# Side-chain edits in a minibinder against azurin

The target was azurin from *Bordetella parapertussis*.

Target sequence: AECSVDIAGTDQMQFDKKAIEVSKSCKQFTVNLKHTGKLPRNVMGHNWVLTKTADMQAVEKDGIAAGLDNQYLKAGDTRVLAHTKVLGGGESDSVTFDVAKLAAGDDYTFFCSFPGHGALMKGTLKLVD

Starting binder sequence: GLRLIYIQEVLIEDKDGEEYTVRFYAYLNLDDLNEVIIRYYDEDGELIGEAIMDLDDFLTMLKKHGGKDKTTEKDDNYTVKETRNYYF

This is the structural model for those sequences.
Amino acid sequence: AECSVDIAGTDQMQFDKKAIEVSKSCKQFTVNLKHTGKLPRNVMGHNWVLTKTADMQAVEKDGIAAGLDNQYLKAGDTRVLAHTKVLGGGESDSVTFDVAKLAAGDDYTFFCSFPGHGALMKGTLKLVD
Amino acid sequence: GLRLIYIQEVLIEDKDGEEYTVRFYAYLNLDDLNEVIIRYYDEDGELIGEAIMDLDDFLTMLKKHGGKDKTTEKDDNYTVKETRNYYF
Repeated sequence: AECSVDIAGTDQMQFDKKAIEVSKSCKQFTVNLKHTGKLPRNVMGHNWVLTKTADMQAVEKDGIAAGLDNQYLKAGDTRVLAHTKVLGGGESDSVTFDVAKLAAGDDYTFFCSFPGHGALMKGTLKLVD
Repeated sequence: GLRLIYIQEVLIEDKDGEEYTVRFYAYLNLDDLNEVIIRYYDEDGELIGEAIMDLDDFLTMLKKHGGKDKTTEKDDNYTVKETRNYYF
């Protein structure tokens, strides 16, 4: 089974995927984020952040206060299941997380926590057979 | 209606030495005073993106950015040469 995914964030403030499926056969899953644009990190920065769907809004809001140096995520936020760094154009980062963190029946959302981006840059993540 | 409340202009030099400007404009939505709309424009004036934030989130972002990230940033792919901020 494929236990990784490539996903791009663009200068048009879009992810190139709206859904990620994680096979239950994977022990770990890797997300490879690339910023395919050219705009700077502090202007059009993108990260990939995974939370339970119910937690997204609060994580996003608390992340704004945390600032860019903290990847727009509150330090020590246990609601964040996995995250990359905030990338500017041309940059890449990967994150690997244990699939055991995911529970069948729970809804998961990935999103960019850069202020204002989460309305458009979000998608679903699900465990699948 | 929309009321312009903030403009940021960022002059960027890429690793090849090419300079370009990105602008974003923030508007208060006068029909929903808790909503700020942000529009990003490239050097040719083309709209490249739009974001929506709650007003309190926007003000928090301005406070945090103004403290750390408002003027200059450098990395392997680009240098931010100048940032200009206009408040209305």

All structures, and all gains, losses and unchanged outcomes, were computed rather than measured.

## 1. D56Y

The edit replaced Asp56 in helix 1 of the starting binder, whose placement on azurin was too uncertain to assign contacts. Predicted binding was essentially unchanged, and the edit was not kept. Tyr56 formed no consistent contact with the target.

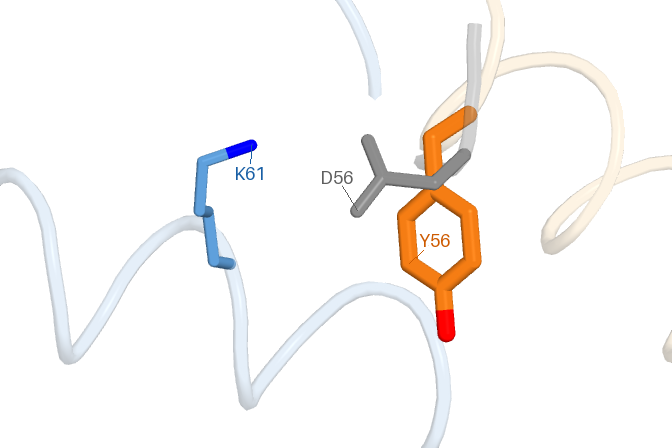
D56Y near target Lys61, with the old side chain in gray, the new one in orange and the target in blue. The close-ups each come from a single predicted structure, whose polar contacts are dashed; only those that persist from model to model count as bonds in the text.

## 2. D56W

The same aspartate of the starting binder was changed to tryptophan. This mutant was predicted to bind neither better nor worse and was set aside. Its placement remained uncertain, so neither aromatic residue appeared to provide an anchor here.

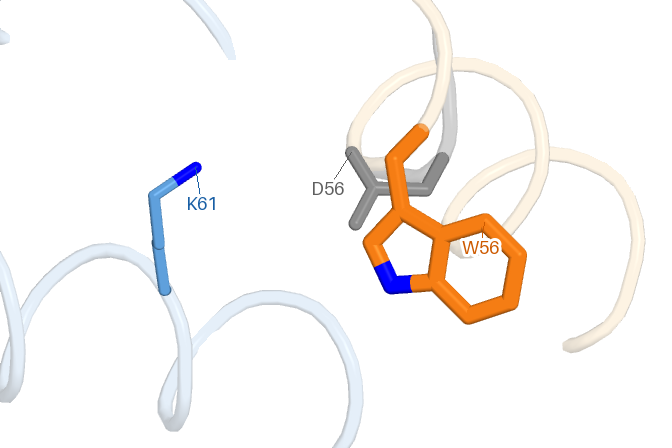
D56W, shown with target Lys61.

## 3. E73Y

Binder Glu73, a loop residue with no assignable contacts, became tyrosine. The predicted effect was neutral, leaving the starting sequence as the best design so far. Tyr73 lay against target Arg41 and Asn42, without evident benefit.

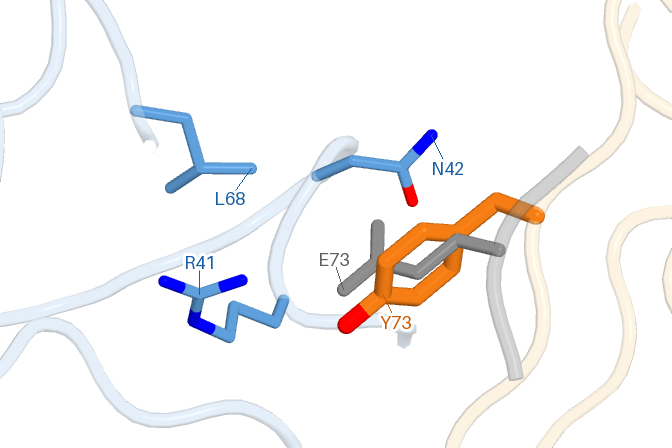
E73Y, shown with target Arg41, Asn42 and Leu68.

## 4. G49A

A methyl group was added at Gly49, in strand 4 of the still unplaced binder. The edit was predicted to stabilize the complex greatly and was carried forward. Ala49 packed against target Gln12. Alanine restricts the backbone more than glycine does, so it may have steadied the strand while filling a small space at the interface.

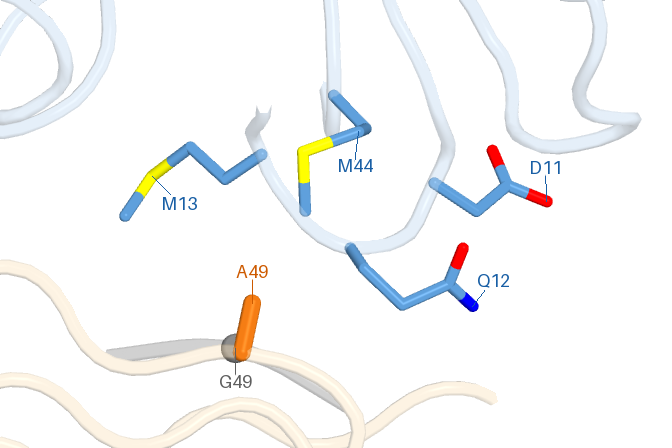
G49A, shown with target Asp11, Gln12, Met13 and Met44.

## 5. Y40N

In the G49A binder, Tyr40 of strand 3 rested on target Met44. Its replacement by asparagine was predicted to destabilize the complex, and tyrosine was retained. Asn40 only grazed the methionine. New contacts from binder Tyr20, Val22 and Asn77 to target Lys38, Leu39 and Gly90, respectively, apparently could not make up for the lost aromatic packing.

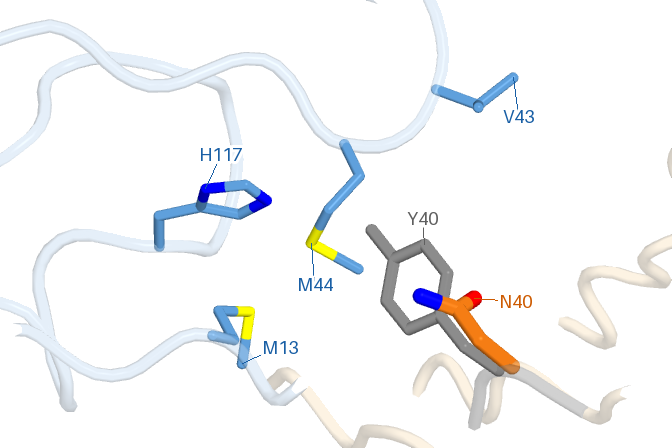
Y40N, shown with target Met13, Val43, Met44 and His117.

## 6. Y78E

Glutamate replaced binder Tyr78 in strand 5, which had touched target Pro40, Arg41 and Gly88 and hydrogen-bonded to the Arg41 backbone. Predicted stability stayed about level, and the edit was dropped. Glu78 and binder Tyr20 now met target Lys38, binder Glu73 reached target Asn42, and binder Asp76 lay near the like-charged target Glu91. Gains and losses may have cancelled.

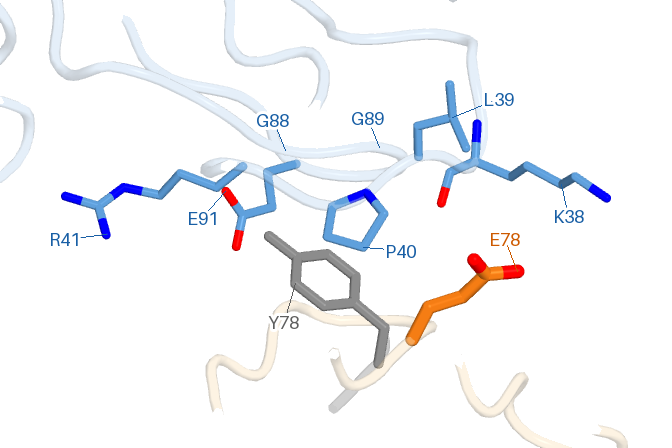
Y78E, shown with target Lys38, Pro40, Arg41, Gly88 and Glu91.

## 7. A49Y

Binder Ala49, which contacted target Gln12, was enlarged to tyrosine. The mutant was predicted to bind worse than the best design so far, so alanine stayed. Tyr49 lay on target Met13 and Met44, while binder Tyr20, Tyr40 and Lys64 gained contacts with target Lys38, Val43 and Ala65, respectively. Despite these additions, the ring was probably too bulky for the strand to seat well.

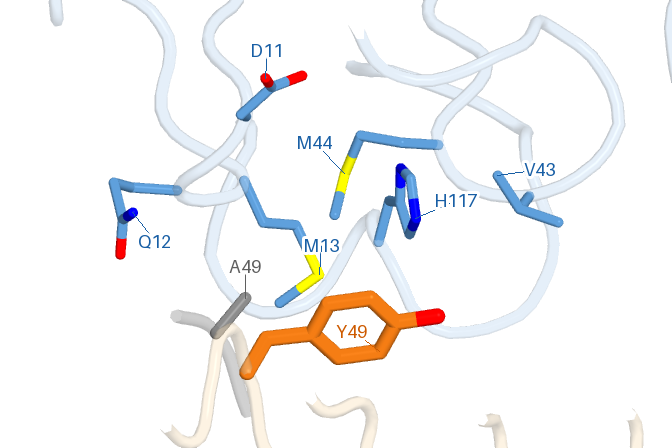
A49Y, shown with target Gln12, Met13, Val43 and Met44.

## 8. H65E

His65, in binder helix 1, only brushed target Gly67 and Tyr72. With glutamate in its place, the mutant was predicted to bind better, making G49A+H65E the best design so far. Glu65 packed against both residues and hydrogen-bonded to the backbone of target Leu68. A carboxylate is a good acceptor for a backbone amide, and this bond plausibly secured the helix. Binder Tyr40 also gained contact with target Met13, and binder Lys64 with target Ala65.

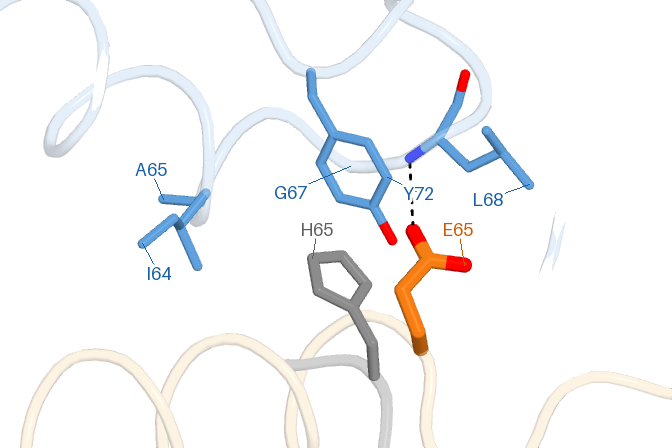
H65E, shown with target Ala65, Gly67, Leu68 and Tyr72.

## 9. K70I

Isoleucine was substituted for Lys70, a binder loop residue that leaned on target Asn42. No appreciable change in binding was predicted, and lysine was kept. Ile70 had no persistent target partner, suggesting that the original contact contributed little.

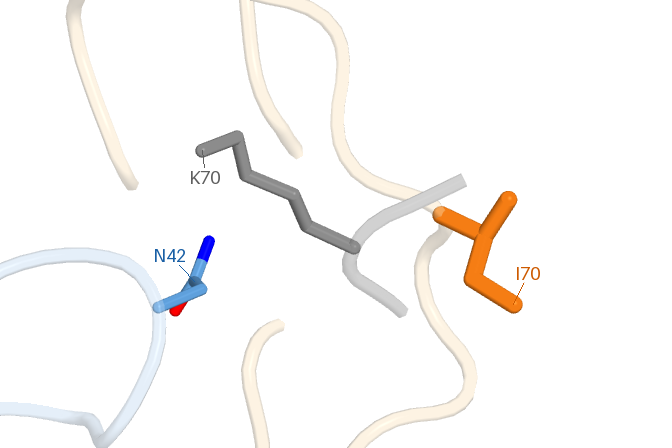
K70I, shown with target Asn42.

## 10. Y78D

Binder Tyr78, which in this background touched target Pro40 and hydrogen-bonded to the target Arg41 backbone, became aspartate. The complex was predicted to be about as stable as before, and the edit was not adopted. Asp78 preserved the proline contact but not the hydrogen bond. Together with Y78E, this implied that neither the ring nor its bond was essential.

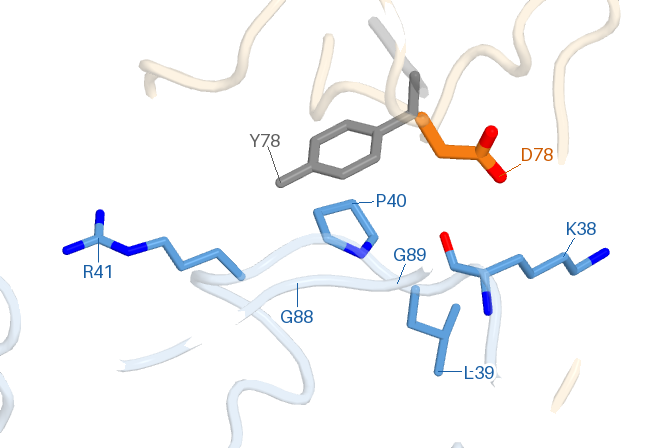
Y78D, shown with target Pro40, Arg41 and Gly88.

## 11. A49R

Arginine replaced binder Ala49, which now sat against target Gln12 and Met13. The edit was predicted to destabilize the complex and was discarded. Arg49 hydrogen-bonded to the backbone of target Gln12 and touched target Met13, Gln14 and Leu120. However, binder Tyr40 lost target Met13, and binder Ala51 lost target Gly116. As with tyrosine, a large side chain seemed to disturb the fit of the surrounding sheet.

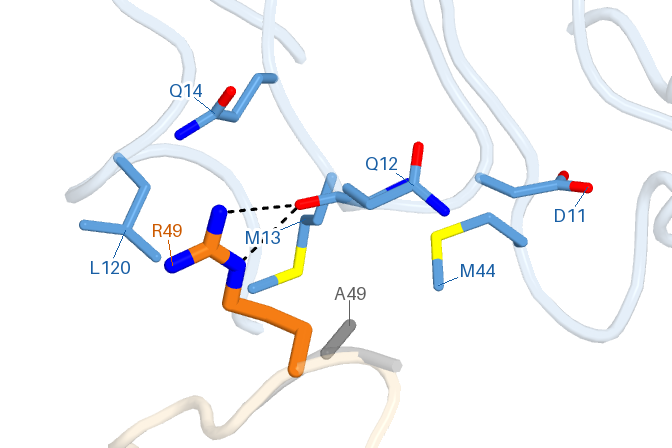
A49R, shown with target Gln12, Met13, Gln14 and Leu120.

## 12. M53F

Met53, in binder strand 4, packed against target Pro115 and Gly116 and was changed to phenylalanine. Worse binding was predicted, so methionine remained. Phe53 touched the same residues, leaving the loss unexplained by contacts alone. A rigid ring may follow this target loop less closely than a flexible chain.

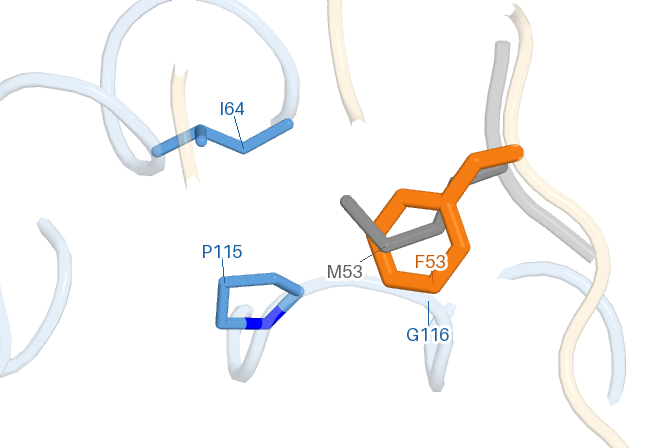
M53F, shown with target Ile64, Pro115 and Gly116.

## 13. I12V

Binder Ile12, a strand 1 residue touching target Pro40, was shortened to valine. The mutant was predicted to bind about equally well and was not carried forward. Val12 still reached the proline, so the smaller branched side chain appeared sufficient. Elsewhere, binder Ile48 gained target Asp11, and binder Tyr40 lost target Met13.

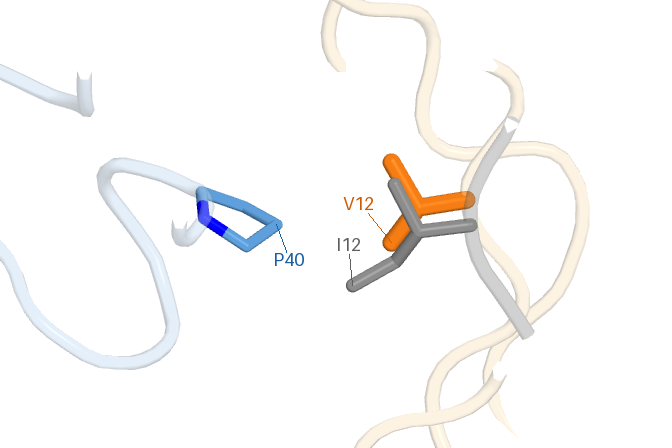
I12V, shown with target Pro40.

## 14. E73D

Binder Glu73, which formed a salt bridge with target Arg41 in the best design so far, became aspartate. This made little difference to predicted stability, and glutamate was retained. Asp73 maintained the bridge, which probably tolerated either chain length. Binder Tyr40 again lost target Met13 without apparent cost.

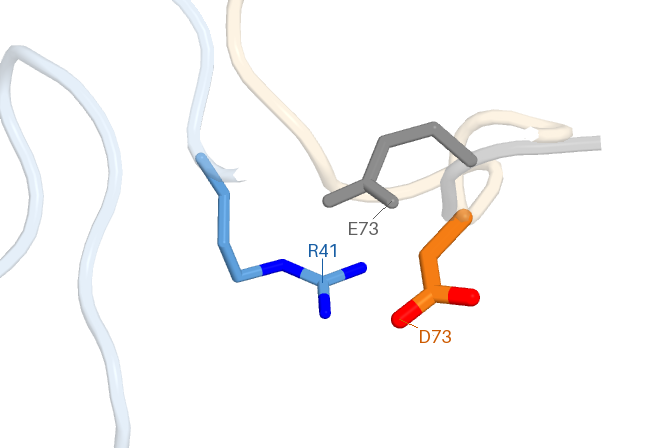
E73D beside target Arg41, with the old binder superimposed on the new pose.

## 15. M53S

Serine took the place of binder Met53, the partner of target Pro115 and Gly116. The mutant was predicted to bind worse and was set aside. Ser53 made no lasting target contact, presumably being too short and polar to cover this nonpolar loop.

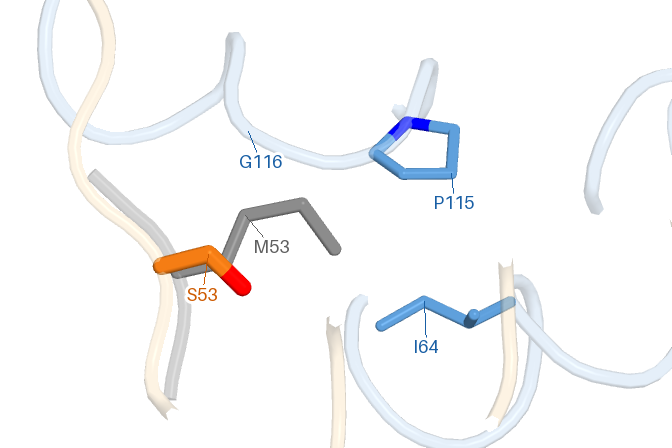
M53S, shown with target Ile64, Pro115 and Gly116.

## 16. F24I

Phe24, in binder strand 2, had no consistent target contact and was changed to isoleucine. The edit was predicted to stabilize the complex and was kept. Ile24 only skimmed target Val43, while binder Ile48 gained contact with target Asp11, as it had in the neutral I12V mutant. These contacts hardly explained the gain. The β-branched residue may instead have favored the strand conformation or eased nearby packing.

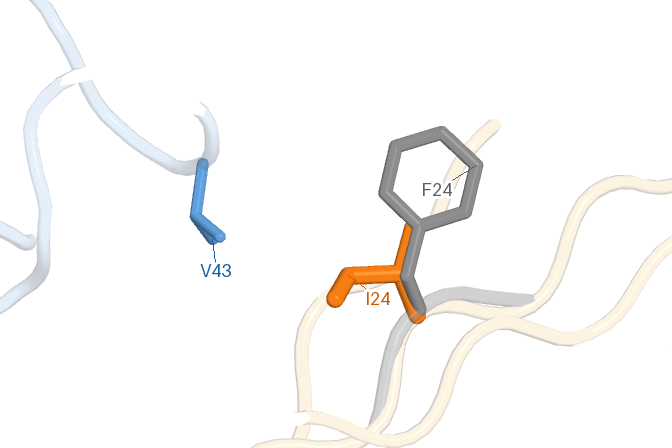
F24I, shown with target Val43.

## Final design and target preferences

The best design overall was G49A+H65E+F24I. It had a confidently modelled interface and was predicted to bind far better than the starting binder.

Final binder sequence: GLRLIYIQEVLIEDKDGEEYTVRIYAYLNLDDLNEVIIRYYDEDGELIAEAIMDLDDFLTMLKKEGGKDKTTEKDDNYTVKETRNYYF

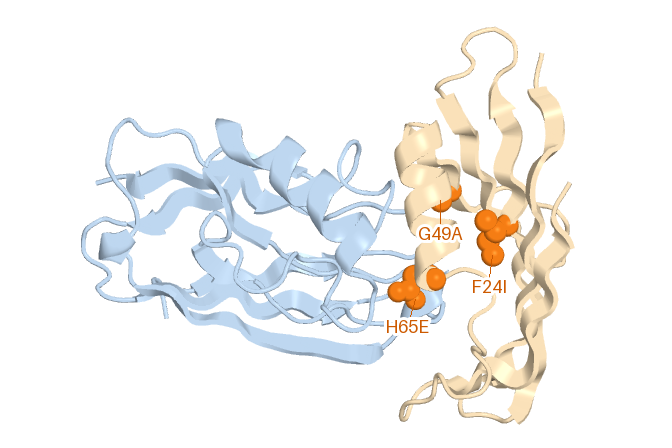
The final complex, with azurin in pale blue, the binder in pale orange and the side chains that differ from the start as orange spheres.

The predictions favored a binder sheet fitted closely to the nonpolar surface around target Met13, Val43, Met44 and Pro115. On the binder, this called for a small alanine at position 49, an aromatic tyrosine at 40 and a flexible, hydrophobic methionine at 53, with isoleucine preferred over phenylalanine at 24. In the helix, they favored glutamate at 65, able to accept a hydrogen bond from the target Leu68 backbone.

Binder positions 12, 70, 73 and 78, which faced target Pro40 through Asn42, tolerated the edits tried, and aromatic residues at 56 added nothing to the starting binder. The choices to avoid, according to the predictions, were glycine or a bulky residue at 49, asparagine at 40, and serine or phenylalanine at 53.